Interviewer: A tyrosine sits amid the helices of this site, with acidic residues and hydrophobic side chains around it. The target is a TetR/AcrR family transcriptional regulator from Atopobiaceae.

Target sequence: MNRTIISAQALRLFQERGYENVTVQDICDACEITKPTFYRYVPSKEELVLEVYDDITIRLSQRLLAVAGSGNYWEQLVTCFDTLYQESSKLGAGLFSQAMIANLQEDRHTFDMRPYLTEVAVDIIRRAQEAGQVRNLAPAERLYEAASHMFSGYELLWCIRRGATSWREDLLASLEAIFEVPEEWRVR

Starting minibinder, 63 residues: SPENRRIADRLEKQIPDLPEEMQFIARPVARLARRAGPGHSREHLSDLADFIEAEQRKQRARQ

Predicted complex (target, then binder):
Amino acid sequence: MNRTIISAQALRLFQERGYENVTVQDICDACEITKPTFYRYVPSKEELVLEVYDDITIRLSQRLLAVAGSGNYWEQLVTCFDTLYQESSKLGAGLFSQAMIANLQEDRHTFDMRPYLTEVAVDIIRRAQEAGQVRNLAPAERLYEAASHMFSGYELLWCIRRGATSWREDLLASLEAIFEVPEEWRVR
Amino acid sequence: SPENRRIADRLEKQIPDLPEEMQFIARPVARLARRAGPGHSREHLSDLADFIEAEQRKQRARQ
């Protein structure tokens, strides 16, 4: 048992039940540890939440910095959505479905937009518009919102089909359509 | 915490030396570093600061 395993179990429970409905005892039960053992690794439930959400931001930043020198802002936006796609795949359709069902019964804010990703993605869209890589000139915030809701639609259908569908290529094609991306800037 | 401030200060010092097209990507990470918890996230942020330094080195070599 280590901190990474505790973090992974906590993430699963937070997404499934909502942060406020998950106790330290629930996490301990899922990890098959005692509360004293939990506190040896983690100072508080709040610190665990921050660590879990911070990992996505750190990984996204590394991926974006690796491609930033190309001048292709569309590639950067694809990187944002591909990172989210990979996170859903890691969680798996089964656990993702449980989180969706719980939020349909009572909004637990599990699917609220992430402030850090929103800030960077909207800035990428503006830069892509200015560079002619995105021809749809609607407000960048509205385009990001539309793309994010469409992404959630793909996740929903993937869950309904119990993870049996591959949807990455369809997602990219839908994004190209929403943003009206010239063929020379498209990436695969 | 003092370690959070150290890592965040390191990241903030790196950002102005990055090309502008990288600065907007890195800036939110520095804000995150100021509130990061002990342990796992702190290690990952230190690794990211190392990664940024390596990317700066690559950019300079291409110039």
């Amino acid at each position: 048992m280590n901190r990474t395993i505790i973090s992974a179990q906590a993430l699963r429970l937070f997404q499934e039940r909502g942060y406020e409905n998950v106790t330290v005892q629930d996490i301990c039960d899922a990890c098959e540890i005692t509360k004293p053992t939990f506190y040896r690794y983690v100072p508080s439930k709040e610190e665990l939440v921050l660590e879990v959400y911070d990992d996505i931001t750190i990984r996204l930043s590394q991926r974006l910095l690796a491609v930033a020198g190309s001048g292709n802002y569309w590639e950067q936006l694809v990187t944002c959505f591909d990172t989210l796609y990979q996170e859903s795949s890691k969680l798996g359709a089964g656990l993702f479905s449980q989180a969706m069902i719980a939020n349909l019964q009572e909004d637990r804010h599990t699917f609220d937009m992430r402030p850090y990703l929103t800030e960077v993605a909207v800035d990428i869209i503006r830069r892509a518009q200015e560079a002619g890589q995105v021809r749809n000139l609607a407000p960048a915030e509205r385009l990001y919102e539309a793309a994010s809701h469409m992404f959630s639609g793909y996740e929903l259908l993937w869950c309904i089909r119990r993870g049996a569908t591959s949807w990455r290529e369809d997602l990219l094609a839908s994004l190209e359509a929403i943003f009206e991306v010239p063929e020379e800037w498209r990436v695969r | 915490s003092p370690e959070n401030r150290r890592i965040a200060d390191r990241l903030e010092k790196q950002i102005p030396d990055l090309p502008e097209e990288m600065q907007f990507i890195a800036r939110p990470v520095a804000r995150l570093a100021r509130r990061a918890g002990p342990g796992h996230s702190r290690e990952h942020l230190s690794d990211l600061a190392d990664f940024i330094e390596a990317e700066q080195r690559k950019q300079r070599a291409r110039q």

How do they meet?

Designer: The structures and binding effects here all come from computation, with nothing measured. That tyrosine is target Y116, and binder helix 2 lies across it, reaching L65 and R127. Binder helix 3 runs along target I58, Q62 and L65, while the preceding loop sits near the target's acidic E51, D54 and D55.

Interviewer: What does M22W/I25L/H40R do?

Designer: It is predicted to be strongly deleterious, and no reliable pose emerges. In the starting design, M22 and I25 of helix 2 both rest on target L65, and loop residue H40 touches target E51. Tryptophan may be too bulky there, but the three substitutions can't be separated.

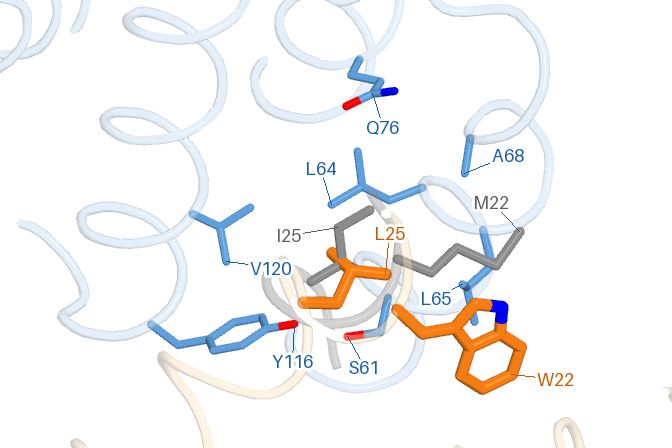
Binder I25L and M22W near target L64, L65 and A68, with old side chains gray, new ones orange and target residues blue. In every panel, a dashed line is a polar contact in that particular model; the text goes by what most predictions agree on, which may be fewer bonds.

Interviewer: And M22K/L32Y, both in helix 2?

Designer: The modelled interaction gets stronger, making this the running best. K22 keeps methionine's packing on target L65 and A68 and adds a hydrogen bond to the L65 backbone. Y32 still touches target T57 and trades leucine's D54 contact for a hydrogen bond to D55. Both offer a nonpolar body with a polar tip, which may suit these surroundings, though either could supply the gain.

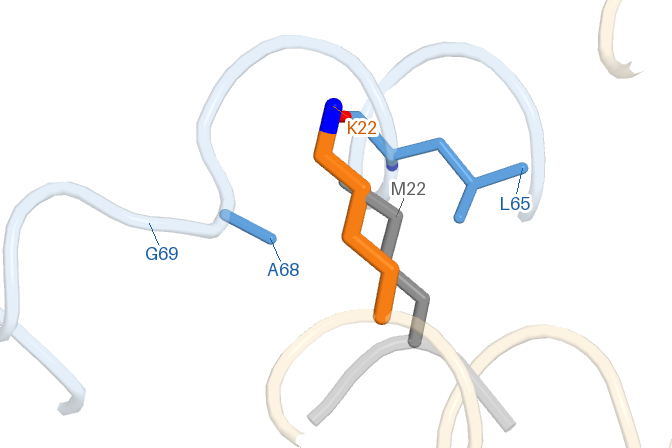
Binder M22K beside target L65, A68 and G69.

Interviewer: Building on that, what about E21K/L45I/F51W?

Designer: The predicted effect is severely deleterious, with no dependable placement of the binder. In the running best, E21 touches target G69, while in helix 3, L45 meets target I58 and F51 covers Q62 and L65. Charge reversal, altered branching or the larger ring could each be responsible.

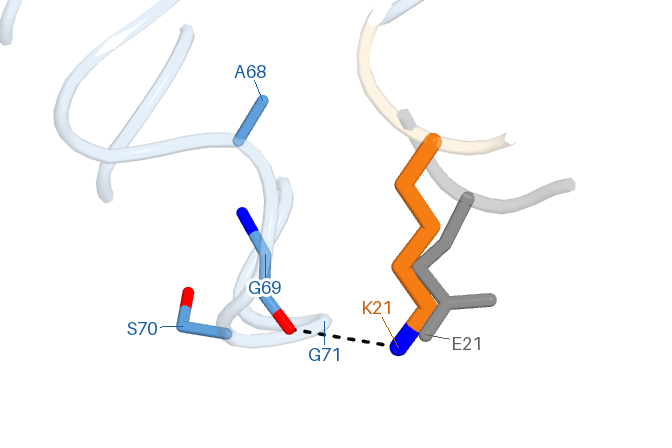
Binder E21K near target A68, G69 and S70.

Interviewer: How does P28H/H40L/H44R fare?

Designer: The modelled interaction weakens. In helix 2, H28 gives up proline's contact with target Y116 and hydrogen bonds to D123. L40 cannot keep histidine's hydrogen bond to target D55, although R44 in helix 3 forms a salt bridge there. Binder E20 also loses its salt bridge to target R127, so the new polar contacts seem insufficient compensation.

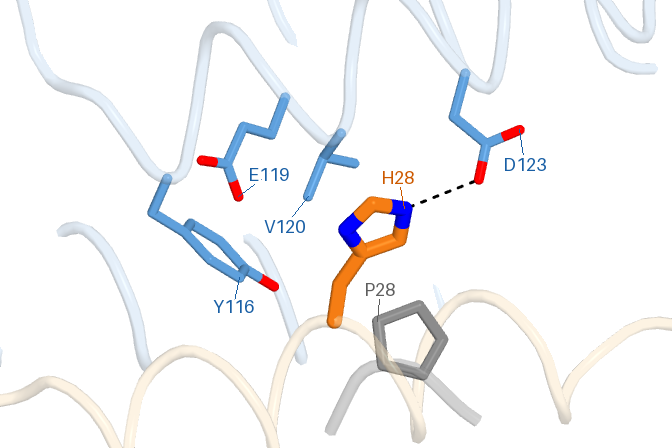
Binder P28H among target Y116, E119, V120 and D123.

Interviewer: Suppose P28H comes in a pair, P28H/F51E?

Designer: That is also predicted to be deleterious. H28 again leaves target Y116 for D123, and the binder's new glutamate touches Q62 but leaves L65, which phenylalanine covered. Both P28H variants lose the hydrogen bond from binder I25's backbone to Y116, hinting that histidine disturbs helix 2.

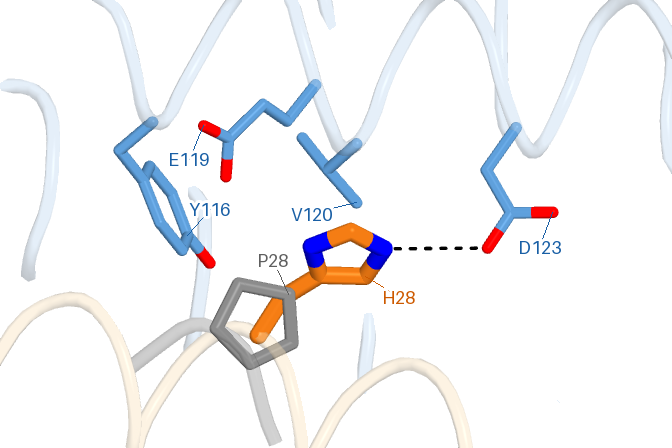
Binder P28H with target Y116, E119 and D123 nearby.

Interviewer: What happens with F24Y/R31F/F51L?

Designer: The modelled interaction is far weaker, and the pose is too uncertain to read. In the running best, F24 of helix 2 nestles among target Y73, V120, D123, I124 and R127, and R31 pairs with E119. Phenylalanine cannot form that salt bridge, and leucine shrinks binder position 51, but no single substitution can be blamed.

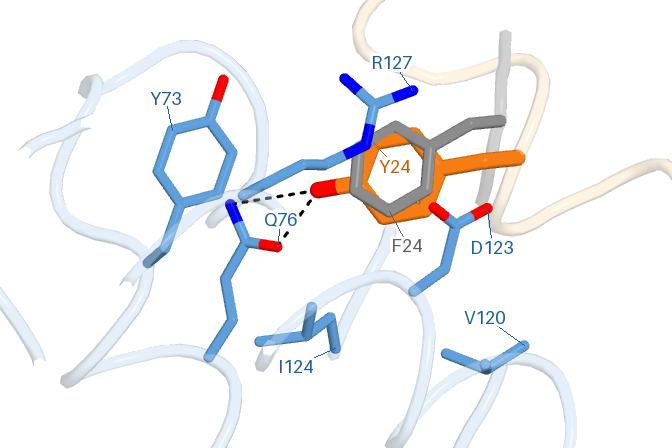
Binder F24Y near target Y73, Q76, I124 and R127.

Interviewer: And E20I/E43H?

Designer: The prediction is deleterious. Isoleucine removes the salt bridge from helix 2 to target R127, and binder F24 slips off V120 and D123. Position 43, in helix 3, has no lasting target contact either way, so the lost charge pair is the more visible explanation.

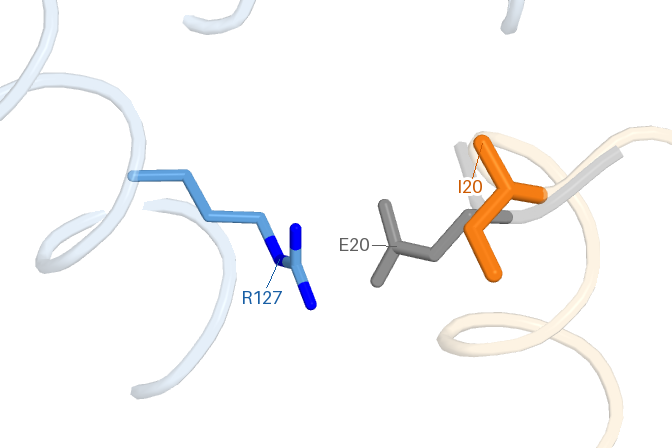
Binder E20I beside target R127.

Interviewer: What about I25L/D47H?

Designer: Modelled binding gets weaker. L25 keeps target L64 and L65 and reaches I124, but its backbone no longer bonds to Y116, and binder Y32 loses its bond to D55. In helix 3, D47 only grazes target Q62, and histidine makes no stable contact. Branching at position 25 may matter, though it isn't isolated.

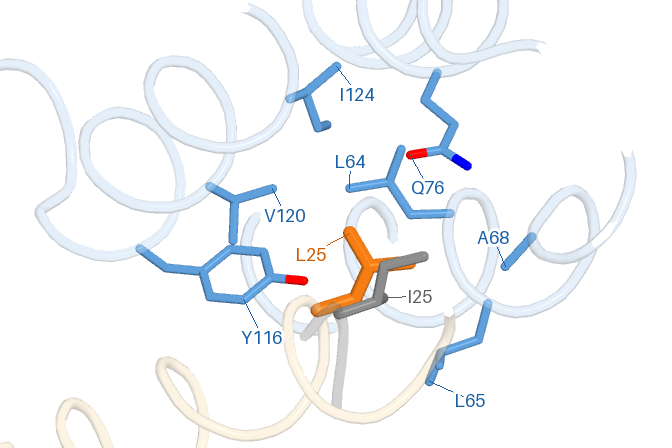
Binder I25L among target L64, L65, Y116 and I124.

Interviewer: How about E21T/F24Q/Y32T?

Designer: This is predicted to be highly deleterious, leaving no trustworthy pose. Besides altering the contact with target G69, it removes two rings from helix 2, one beside target I124 and one on T57. Smaller polar side chains plausibly cover those surfaces poorly.

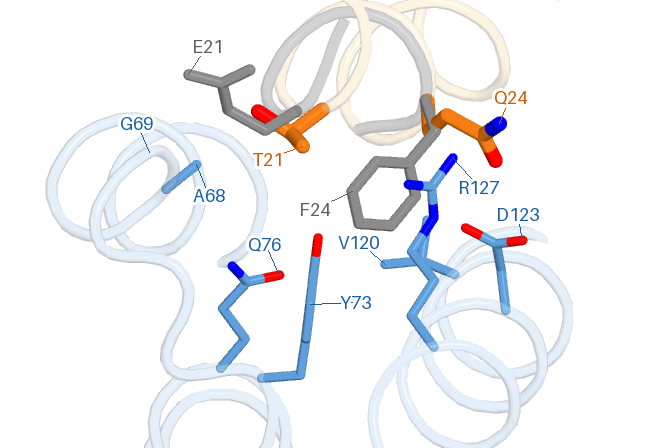
Binder F24Q and E21T near target G69, Y73, V120 and R127.

Interviewer: What comes of K22R/R31W/E43D?

Designer: The modelled interaction weakens sharply, again without a settled pose. Arginine keeps the charge of K22 beside target L65, and E43 has no regular partner, whereas tryptophan forfeits the salt bridge to target E119. Both variants replacing R31 fare badly, which suggests its charge matters without proving it.

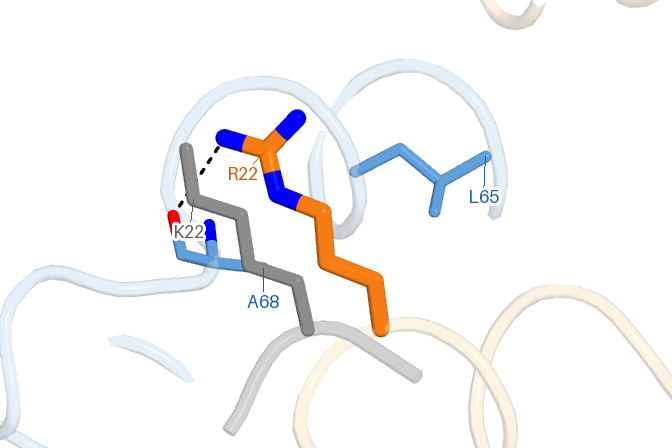
Binder K22R beside target L65 and A68.

Interviewer: And P28A alone?

Designer: It is predicted to be deleterious. Alanine keeps target E119 but loses Y116, and binder I25's backbone bond to Y116 goes too. Alanine usually suits helices better, so proline's ring probably contributes a fit or local geometry that this site favors.

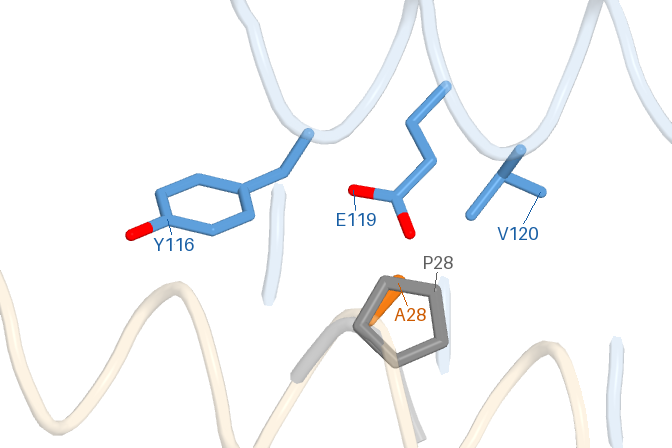
Binder P28A near target Y116, E119 and V120.

Interviewer: What does L45H do in helix 3?

Designer: It is predicted to be beneficial and becomes the running best. Histidine rests on target I58, as leucine does. The visible change is at binder Y32, which leaves target D55 and T57 to lie against P115 and Y116 and hydrogen bond to E119. The benefit may therefore be indirect.

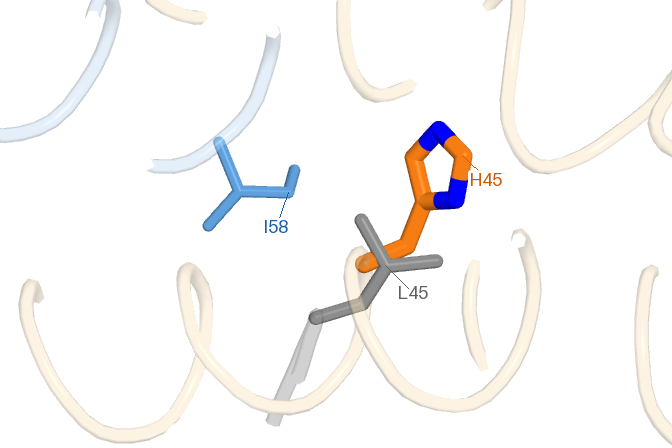
Binder L45H against target I58.

Interviewer: Then F24Y/H44R/Q59A?

Designer: The modelled interaction gets weaker. Y24 hydrogen bonds to target Q76 and keeps R127, but loses phenylalanine's packing on D123 and I124. R44 replaces histidine's hydrogen bond to target D55 with a salt bridge, and binder L48 loses target Q62. Position 59, in helix 3, stays clear of the target. Lost packing may contribute, but the contacts don't settle it.

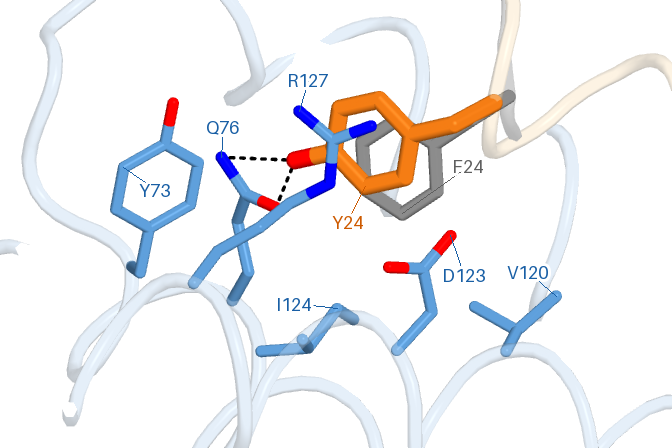
Binder F24Y among target Q76, D123, I124 and R127.

Interviewer: And N4F/F24Y/H44R?

Designer: Here the modelled interaction strengthens, and all three substitutions enter the running best. Y24 makes the same trade as before, but the pose shifts. R44 now bridges both target D54 and D55, binder Y32 bonds to D54 instead of E119, and binder P28 and V29 gain target V120 and S61, respectively. F4, in helix 1, has no persistent target contact. The difference from the previous variant is N4F in place of Q59A, so positions outside the interface apparently matter, by a route the contacts don't reveal.

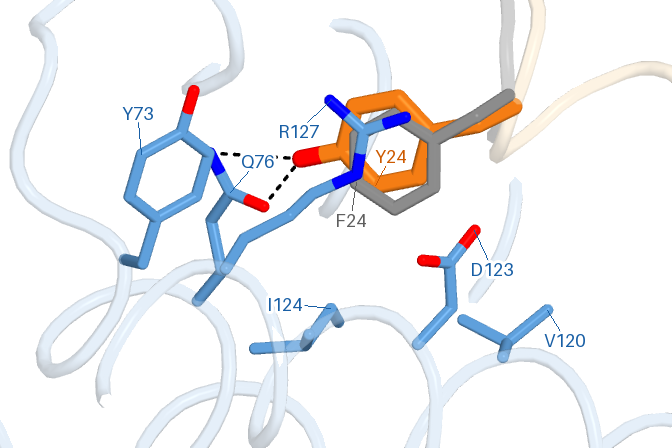
Binder F24Y near target Y73, Q76 and R127.

Interviewer: From there, what about H40L/F51E?

Designer: A large deleterious effect is predicted. L40 loses histidine's contact with target D54 and only brushes D55. The new glutamate hydrogen bonds to target Q62 but uncovers L65, and binder Y32 and S41 both lose their bonds to D54. One polar contact seems poor compensation for losses at both patches.

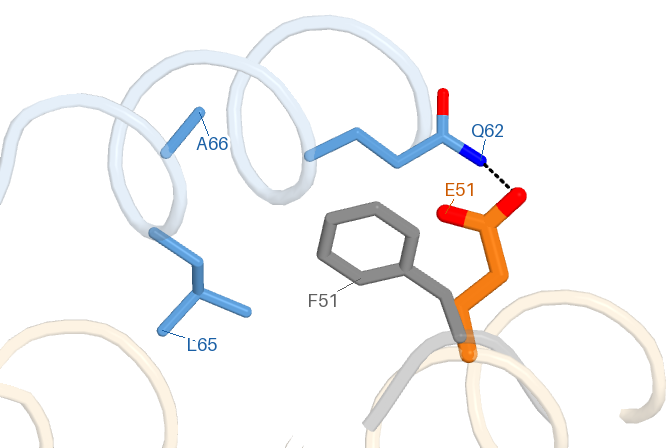
Binder F51E beside target Q62, L65 and A66.

Interviewer: How does P28H behave by itself?

Designer: Modelled binding weakens. This time histidine keeps target Y116, E119 and V120 while bonding to D123. However, binder V29 leaves target S61, R44 loses its bridge to D54, and binder R27 approaches the like-charged target R127. The larger ring probably unsettles neighboring contacts, consistent with the earlier P28H variants.

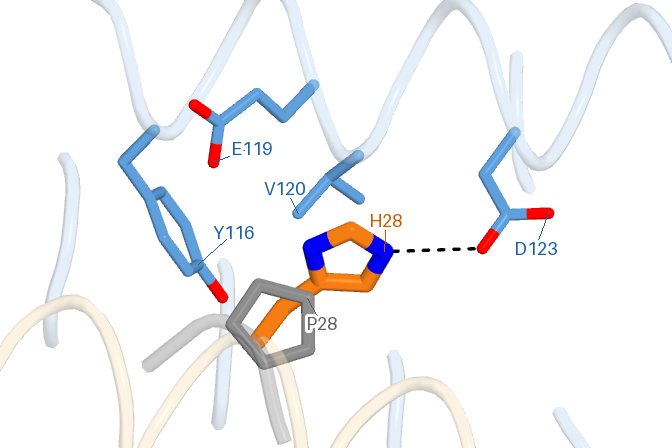
Binder P28H against target Y116, E119, V120 and D123.

Interviewer: And G39Y/F51Q?

Designer: The pair is predicted to be markedly deleterious. Loop residue G39 lightly touches target R3, E51 and D54, whereas tyrosine settles on E47 and L50. Q51 bonds to target Q62 but abandons L65, and binder R44 loses its D54 bridge. Reduced loop flexibility and lost hydrophobic cover are both plausible causes.

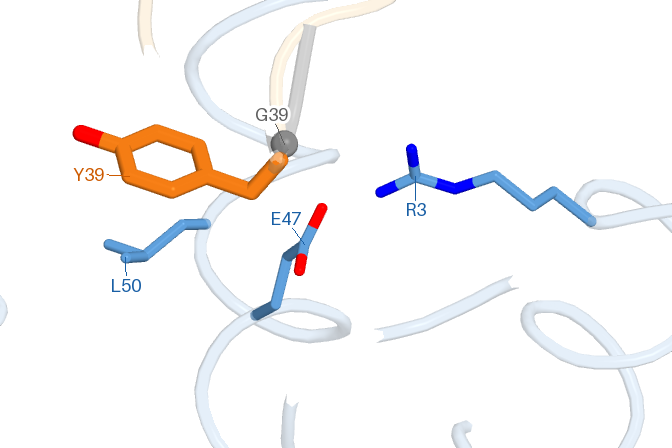
Binder G39Y near target R3, E47 and L50.

Interviewer: What about the reversion H45L?

Designer: The modelled interaction becomes much weaker. In this pose H45 both touches target I58 and hydrogen bonds to D54, and leucine manages only the former. Binder Y32 and H40 lose D54 as well. Histidine wins in both backgrounds, perhaps by helping position its neighbors, since its own D54 bond appears only in the later one.

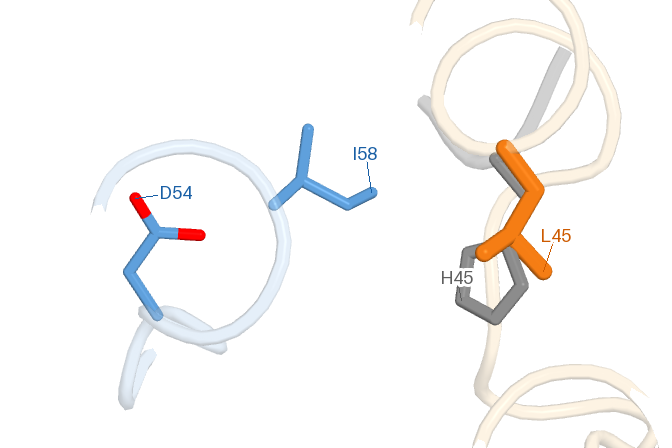
Binder H45L beside target D54 and I58.

Interviewer: Which design comes out best overall?

Designer: The one carrying N4F/M22K/F24Y/L32Y/H44R/L45H, whose confidently modelled interaction is far stronger than the starting design's.

Final sequence: SPEFRRIADRLEKQIPDLPEEKQYIARPVARYARRAGPGHSRERHSDLADFIEAEQRKQRARQ

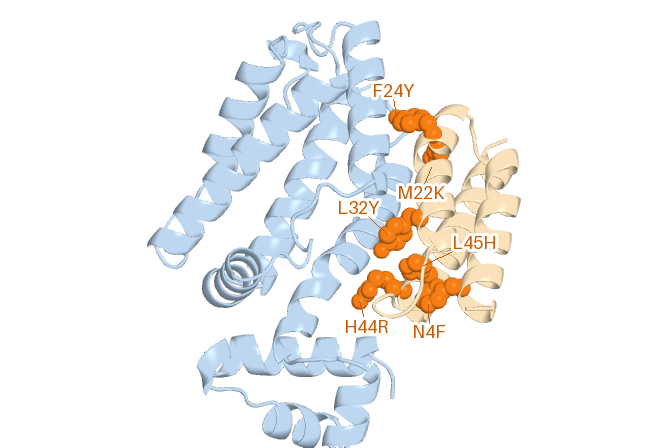
The whole final complex, with the target pale blue, the binder pale orange and side chains that differ from the start as orange spheres.

Interviewer: What does this target want from a binder?

Designer: The predictions favor hydrogen bond donors and positive charge around target D54 and D55, supplied by binder Y32, R44 and H45. They favor nonpolar cover for target L65, from binder I25, F51, I52 and the stem of K22, and for I58, from binder L48. Along the target's Y116 helix, they favor proline at binder position 28, an aromatic ring at 24 beside target R127, and arginine at 31 opposite E119.

The best evidence is for keeping P28 and H45, since both are changed alone. Combined variants argue more tentatively against polar residues at binder position 51, aromatics at 31 and leucine at 40. Above all, the predictions discourage gaining one hydrogen bond at the expense of several neighboring contacts.